Antibody variants against a bacterial CdiI immunity domain protein

The target was a bacterial protein containing a CdiI immunity domain. Its modelled binding site consisted of helical surfaces and adjoining loops, and the binder was an antibody Fv.

Target sequence: MSIGSAKVTAHRFLADLYRDDYFPDHALDLGTEILLRLSERIETEQPADLAALYALTHSATEEFNELEQVFHHAGSEIETVARESIAADFLFIAEAYGFADADHEELIATRDW

Starting Fv: VH: QVQLQESGPGLVKPSETLSLTCTVSGFTGNYMYDHWVRQAPGKGLEWLGVILQLGLTSYNTPFTSRLTISVDTSKNQFSLKLSSVTAADTAVYYCARETANKKEHWGQGTLVTVSS VL: EIVLTQSPDFQSVTPKEKVTITCRASQSVAQLLHWYQQKPDQSPKLLIKHAEFLVSGIPSRFSGSGSGTDFTLTINSLEAEDAATYYCQQRLNGKRTFGQGTKLEIK

Modelled complex:
């Protein structure tokens, strides 16, 4: 590890989805790991501007694209509720690292969900 | 009624391979994670590894060279092989299944003793 | 590798008291932490998922809290049947690690 931010360390990723039986825990755990790795990469690489930040968030978004089949195999999917929860946590991470001006849509622009 | 049952030899000689099977009954599901956990007498729980339905595995680091977990979905079974055992591998071995519907099921455990 | 350290190792407790058990992770595991109960000669039983979610059928006197590195299992108004060993377990990166356990006995 790992993550030095107290704010990120205390945060409960995808919390609303864990409360909903429609979303399987093992897929959510994988999603949480993507967000943790994104946070760790931001701390390590220290993006200097939004373009550098978006490169990292686009990569994490593409990992979520791969996660769609895990949801589907478990009888679930990344639909509107899940999309909003994931997007909110991308925004939370951006804000936690000082990118309050990050564009909500650009953070997850590479999604196919 | 979902039931998991460990089976296999209760006594294994040093340097041989410990082999156990977990048979799952009363369960029809589509996506699951199957685990092996052990507990040496008087000690805490030790996670050994997991296998996903598609065959991908993750092992606890100290066991990566000795441990093989496999699954036979047609028989609703998953198995453990631990090679080159010593007395330190004497333990109660548990199988467990995590399911997509947020349930977790455990076997009752089986004692395996490693002794000459 | 992630190490989970529980505190205390052992506690002798009086019925109806509030009991708190802690688990500290060597690095952040977010909320990917479960709590298990194990009674003598029984298999482990899952109590709390993802730090705070009480498993169906588990009494409401059990609760969990925390995220990151510091986690707590609380038993409000302990009952005699709660005498057991309690384990935290982290689930990060496809691996599982158990804490060393906390044994509760009734005075």
């Amino acid at each position: 590890m790992s993550i030095g931010s107290a704010k990120v360390t205390a945060h409960r990723f995808l919390a609303d989805l864990y409360r909903d039986d429609y979303f399987p825990d093992h897929a959510l755990d994988l999603g949480t790991e993507i967000l943790l790795r994104l946070s760790e990469r931001i701390e390590t690489e220290q993006p200097a501007d939004l373009a550098a930040l978006y490169a990292l968030t686009h990569s994490a978004t593409e990992e979520f694209n791969e996660l769609e089949q895990v949801f589907h195999h478990a009888g679930s999917e990344i639909e509107t509720v899940a999309r909003e929860s994931i997007a909110a946590d991308f925004l939370f991470i951006a804000e936690a690292y000082g990118f309050a001006d990050a564009d909500h849509e650009e953070l997850i622009a590479t999604r196919d969900w | 009624q979902v039931q998991l049952q460990e089976s296999g030899p209760g006594l294994v000689k040093p340097s041989e391979t410990l082999s156990l099977t977990c048979t799952v009954s009363g369960f029809t599901g589509n996506y699951m994670y199957d685990h092996w956990v052990r507990q040496a007498p008087g000690k805490g729980l030790e996670w050994l590894g997991v296998i996903l339905q598609l065959g991908l595995t993750s092992y606890n680091t100290p066991f990566t060279s000795r441990l093989t977990i496999s699954v036979d979905t047609s028989k609703n079974q998953f198995s453990l092989k631990l090679s080159s055992v010593t007395a330190a591998d004497t333990a109660v071995y548990y199988c467990a299944r995590e399911t997509a519907n947020k349930k977790e099921h455990w076997g009752q455990g089986t004692l395996v003793t490693v002794s000459s | 590798e992630i190490v989970l350290t529980q505190s205390p190792d052992f506690q002798s407790v009086t019925p109806k008291e509030k009991v708190t058990i802690t688990c500290r992770a060597s690095q952040s595991v977010a909320q990917l932490l479960h709590w298990y109960q194990q009674k003598p000669d029984q298999s482990p039983k899952l109590l709390i998922k993802h730090a705070e979610f009480l498993v169906s059928g588990i009494p409401s006197r059990f609760s969990g809290s925390g995220s990151g590195t510091d986690f707590t299992l609380t038993i409000n108004s302990l009952e005699a049947e709660d005498a057991a060993t309690y384990y935290c377990q982290q689930r990060l990166n496809g691996k599982r690690t158990f804490g060393q356990g906390t044994k509760l006995e009734i005075k």

Residues are numbered sequentially along each chain, not by an antibody scheme. Every structure and outcome here was computed, so all statements about binding are predictions rather than measurements.

The site presented an acidic helical face (D25, D29 and E33), along with H26, T32 and L36. Beside it lay R12, F13, Y18, R19 and a loop from D20 to P24, while another helix supplied H73 and A74. In the starting design, the light chain covered the acidic face and the region from R12 to R19, and the heavy chain reached the loop, D25, H26 and H73. Each variant was made from, and compared with, the best design so far, called the template.

1. Heavy Y33L, in CDR-H1, was predicted to be advantageous. Tyrosine and leucine both rested against target H26, so the differences lay nearby. The backbone of heavy Y31 gained a hydrogen bond to target H73, heavy M32 met target A74, and heavy K102 bonded to the backbone of target Y18. The smaller side chain may have let the heavy chain settle closer while still covering the histidine. This variant became the template.

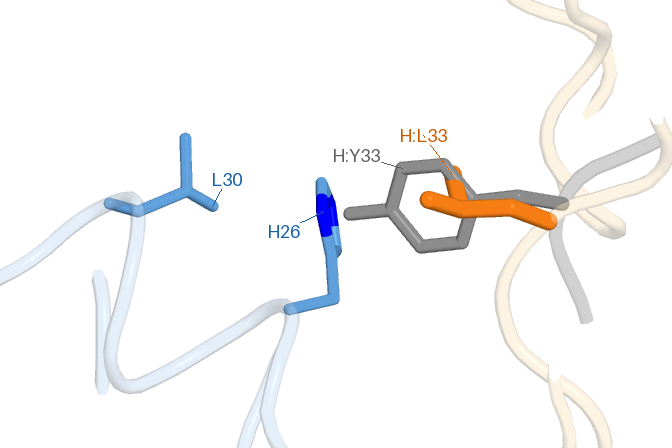
Heavy Y33L beside target H26 and L30, with the old side chain in gray, the new one in orange and target residues in blue. Only one of the repeated predictions is pictured each time, with dashes for its possible hydrogen bonds; only those that persist from model to model count as bonds in the text.

2. Heavy L33V, at the same position, was predicted to be damaging. Valine still touched target H26, and heavy Y31 and L52 found new packing. However, heavy N30 and Y31 lost their hydrogen bonds with target H73, and heavy M32 left target P24. A shorter, beta-branched side chain probably seated the loop less well. Leucine stayed.

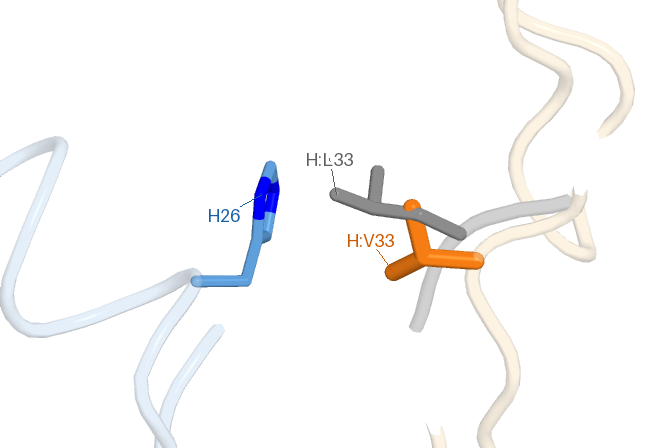
Heavy L33V next to target H26.

3. Light E52W, in CDR-L2, was tolerated in the prediction but brought no gain. Glutamate had formed salt bridges with target R12 and R19, whereas tryptophan simply lay against R12. The backbone hydrogen bond from light G66 to that arginine also disappeared. Aromatic rings pair well with arginine, which may have offset the lost charge pairing. The template kept glutamate.

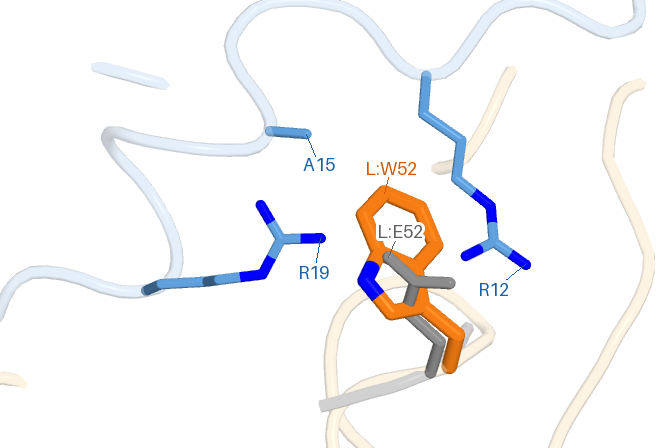
Light E52W with target R12, A15 and R19.

4. With light L32N, in CDR-L1, the predicted effect was damaging. Leucine had lain across target D29 and T32, and asparagine replaced that packing with a hydrogen bond to D29. Light R91 also lost its salt bridge to D29, and new contacts from heavy K102 did not compensate. The amide may have competed with the arginine for the same carboxylate while covering less of the helix. The change was dropped.

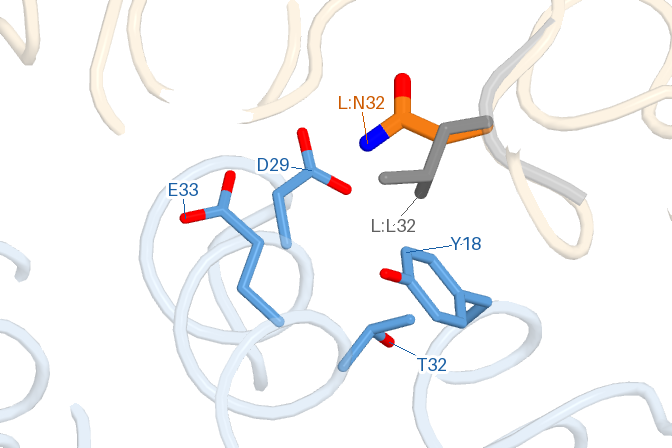
Light L32N among target Y18, D29, T32 and E33.

5. Heavy K102H, in CDR-H3, was computed to be damaging. Lysine had made a salt bridge with target D25 and hydrogen bonds to the backbone of target Y18 and F23. Histidine kept the F23 bond and the packing against target D21 and D25, but lost Y18 and offered D25 a hydrogen bond in place of the salt bridge. The CDR-H1 bonds to target H73 went too. A shorter, mostly neutral side chain seemed a poor substitute for an ammonium group among these oxygens, and lysine was retained.

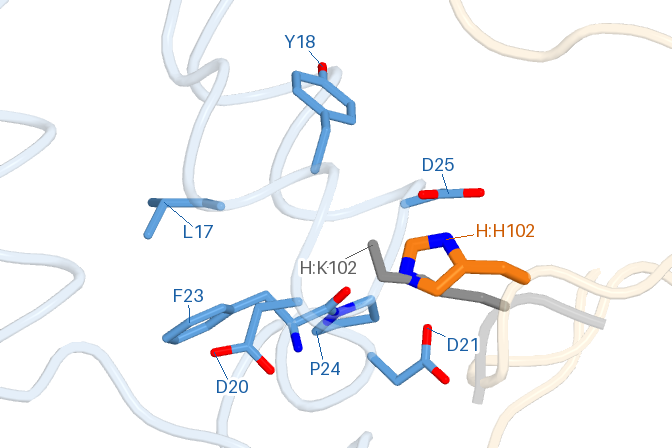
Heavy K102H with target Y18, D20, D21, F23 and D25.

6. Light A51Y, in CDR-L2, was predicted to be tolerated. Alanine had only grazed target R12, while tyrosine made fuller contact, and light Q31 came against target T32. In exchange, light E52 lost its salt bridge to target R19, and light G66 and S67 lost hydrogen bonds to target R12 and T9, respectively. Gains and losses apparently cancelled, leaving the template as it was.

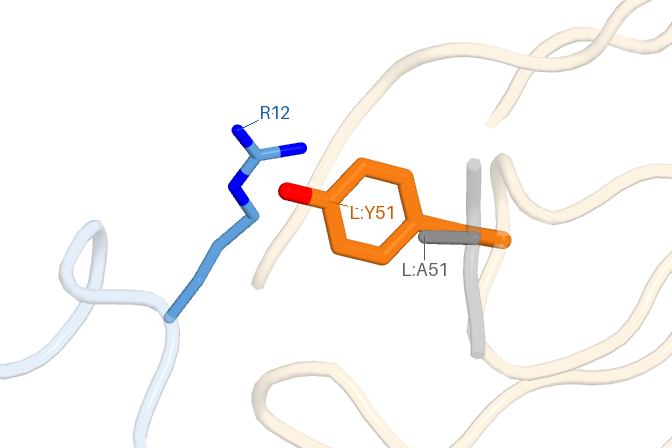
Light A51Y beside target R12.

7. For light G94L, in CDR-L3, the prediction was essentially unchanged. Glycine had been at the margin of target E33, and leucine only brushed E33 and target H26. There seemed to be room for a side chain here but little for it to grip. The change was not carried forward.

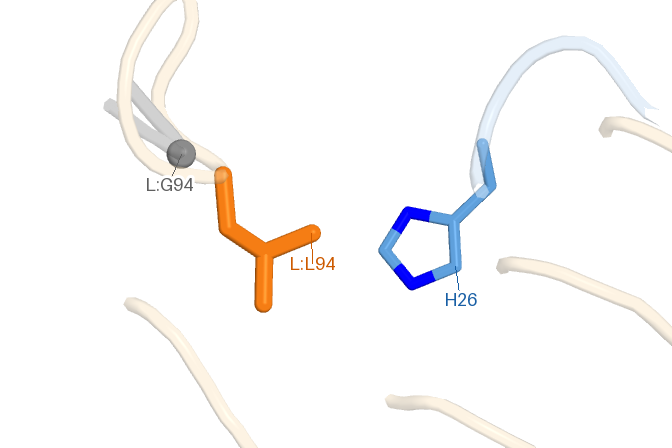
Light G94L near target H26.

8. Heavy L52H, in CDR-H2, came out as tolerated in the model. Leucine had skimmed target H26, and histidine made similarly faint contact with H26 and target H73. Elsewhere, the hydrogen bond from light G66 to target R12 was lost at no evident cost. Neither side chain appeared to engage the target enough to matter, so leucine remained.

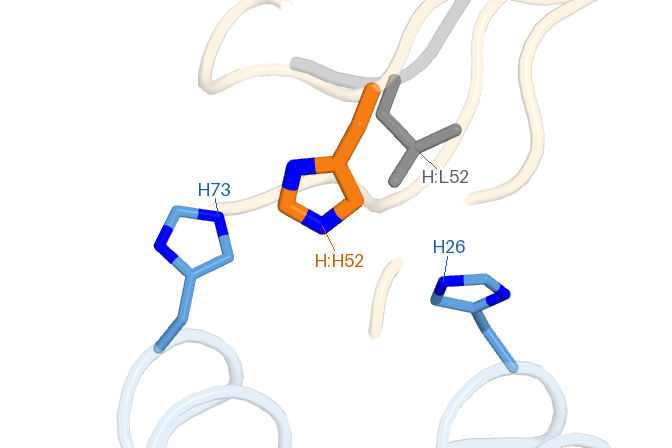
Heavy L52H with target H26 and H73.

9. Light Q31F, in CDR-L1, was predicted to be advantageous. Glutamine had leaned on target R12 and hydrogen-bonded to target T32 and the F13 backbone. Phenylalanine gave up those bonds and nestled among target R12, F13, Y18 and T32. That patch offers aromatic rings, a methyl group and the aliphatic stem of an arginine, so burying it under a ring was probably worth more than the polar contacts.

Other contacts shifted as well. The backbone of light H50 gained a hydrogen bond to target R12, while light E52 lost its salt bridge to target R19. Heavy N30 and Y31 released target H73, with N30 bonding to the backbone of target A74 instead. The template now carried heavy Y33L + light Q31F.

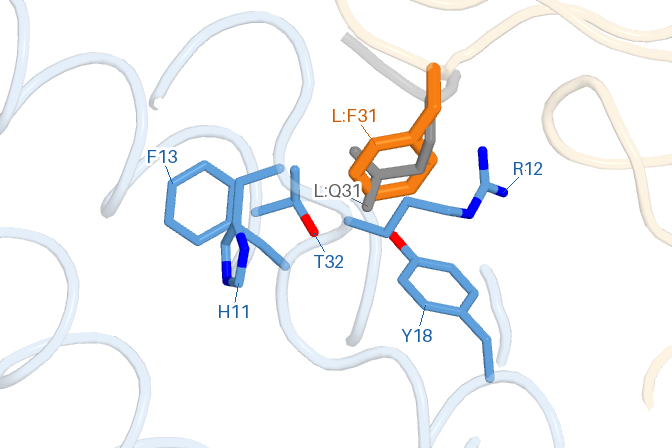
Light Q31F among target H11, R12, F13, Y18 and T32.

10. Heavy L52I, in CDR-H2, made no appreciable difference to the prediction. Like leucine, isoleucine scarcely reached target H26, and no other contacts changed. Together with the histidine variant, this suggested a permissive position at the rim. The template stood.

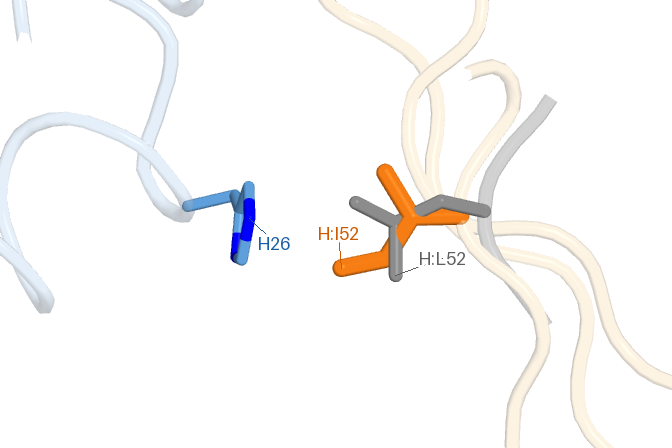
Heavy L52I near target H26.

11. Heavy K102E, in CDR-H3, was predicted to be severely damaging. In the template, lysine lay against target D20, D21 and D25, paired its charge with D25 and bonded to the backbone of target Y18 and F23. Glutamate held no stable contact with the target. Heavy M32 also left target P24, and light R91 lost its salt bridge to target D29. A carboxylate was most likely repelled by the aspartates and carbonyl oxygens, which would explain a heavier penalty than histidine incurred. Lysine was kept.

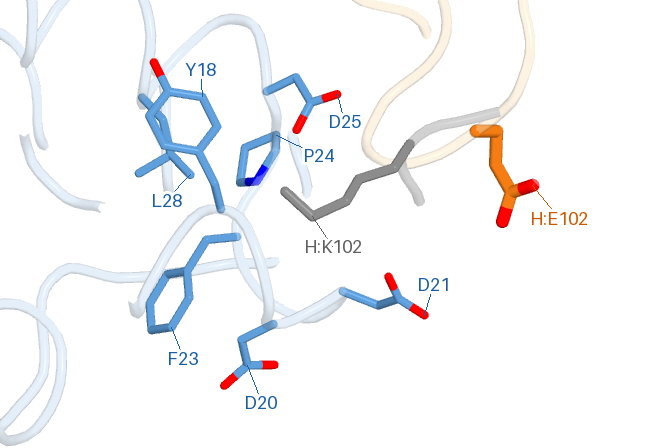
Heavy K102E with target Y18, D20, D21, F23, P24, D25 and L28.

12. For heavy L33S, in CDR-H1, the computed outcome was damaging. Serine lost the contact that leucine had made with target H26, and although heavy L52 now touched that histidine, this did not make up the difference. Across the series, leucine seemed to have the most suitable size and shape, with serine and valine too short and tyrosine perhaps too bulky. It stayed in the template.

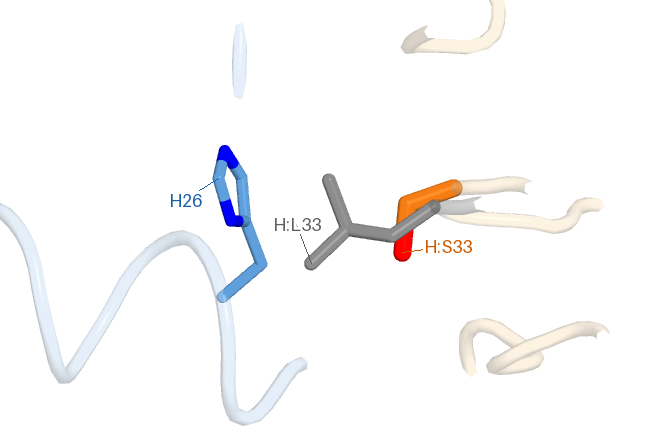
Heavy L33S next to target H26.

13. Light F53Y, in CDR-L2, was predicted to be tolerated. Either ring sat against target Y18 and R19, and the added hydroxyl found no hydrogen-bonding partner on the target. Heavy N30 and Y31 regained their bonds to target H73 without improving the result, a hint that those bonds were not decisive by themselves. Phenylalanine was retained.

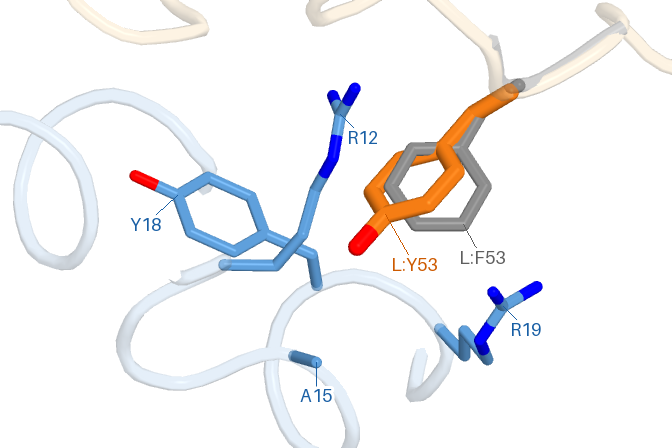
Light F53Y with target R12, A15, Y18 and R19.

14. Light N93Y, in CDR-L3, left the prediction about level. The hydrogen bond to target E33 came from the binder's backbone and survived the change. Tyrosine added packing against target E33 and R37, and heavy N30 bonded to the backbone of target H73. The contacts did not explain why these additions brought no benefit. The change was not adopted.

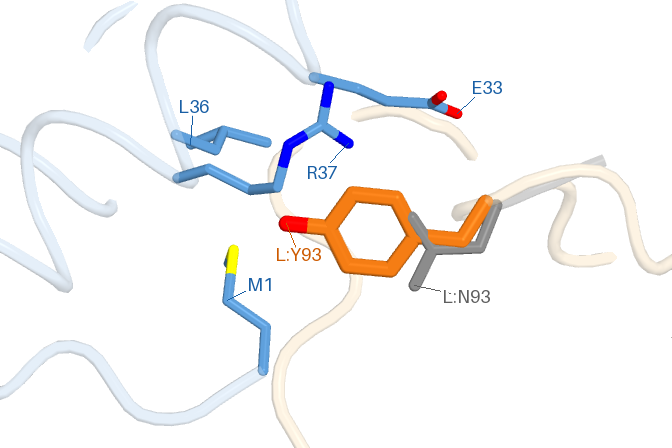
Light N93Y with target M1, E33, L36 and R37.

15. Light A30L, in CDR-L1, was modelled as tolerated. Alanine had touched target L36, and leucine extended that contact to target T9 and F13. The larger side chain fitted, but wider contact did not translate into a predicted advantage, so alanine remained.

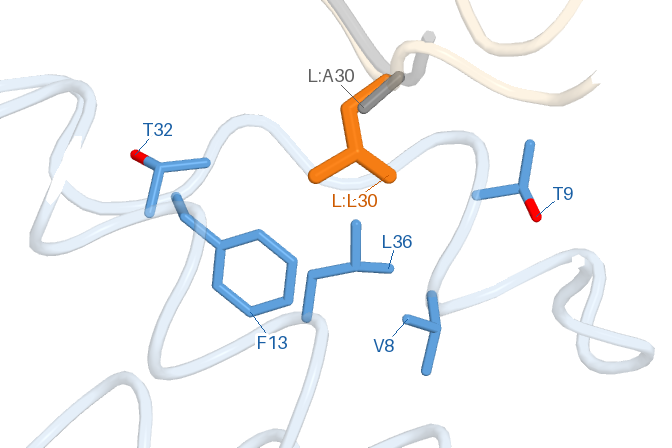
Light A30L among target V8, T9, F13, T32 and L36.

The best design in the series was heavy Y33L + light Q31F. It ranked far above the starting design, and its interface was predicted with confidence.

Final Fv: VH: QVQLQESGPGLVKPSETLSLTCTVSGFTGNYMLDHWVRQAPGKGLEWLGVILQLGLTSYNTPFTSRLTISVDTSKNQFSLKLSSVTAADTAVYYCARETANKKEHWGQGTLVTVSS VL: EIVLTQSPDFQSVTPKEKVTITCRASQSVAFLLHWYQQKPDQSPKLLIKHAEFLVSGIPSRFSGSGSGTDFTLTINSLEAEDAATYYCQQRLNGKRTFGQGTKLEIK

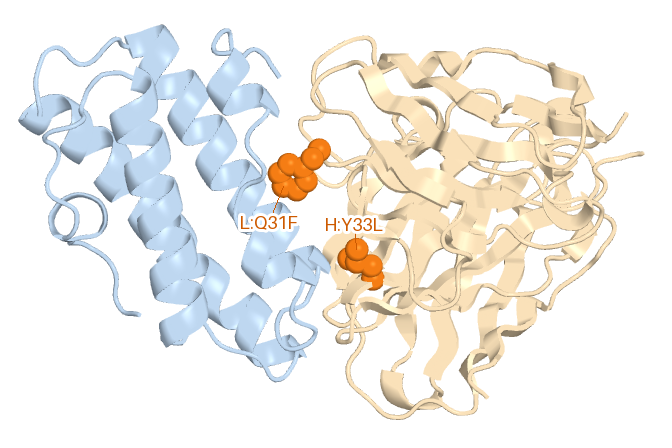
The whole final complex, with the target in pale blue, the binder in pale orange and the side chains of heavy Y33L + light Q31F as orange spheres.

Against this target, the predictions favored a lysine at heavy 102, long and positive enough to pair with target D25 and reach the backbone of target Y18 and F23. They preferred phenylalanine to glutamine at light 31, on the patch formed by target R12, F13, Y18 and T32, and a medium-sized hydrophobic leucine at heavy 33, over target H26. Around these positions, the best design paired light K49 and R91 with target D25 and D29, respectively, and laid light H50 and F53 against target Y18, although of these only F53 was varied.

The predictions argued most strongly against a negative charge at heavy 102, and also against histidine there, short side chains or tyrosine at heavy 33, and asparagine at light 32 beside target D29. Heavy 52 and light 30, 51, 52, 53, 93 and 94 accepted the substitutions tried without benefit. Extra bulk at those positions counted for less in the models than matching the charge of the acidic pocket and fitting the nonpolar surfaces on either side of it.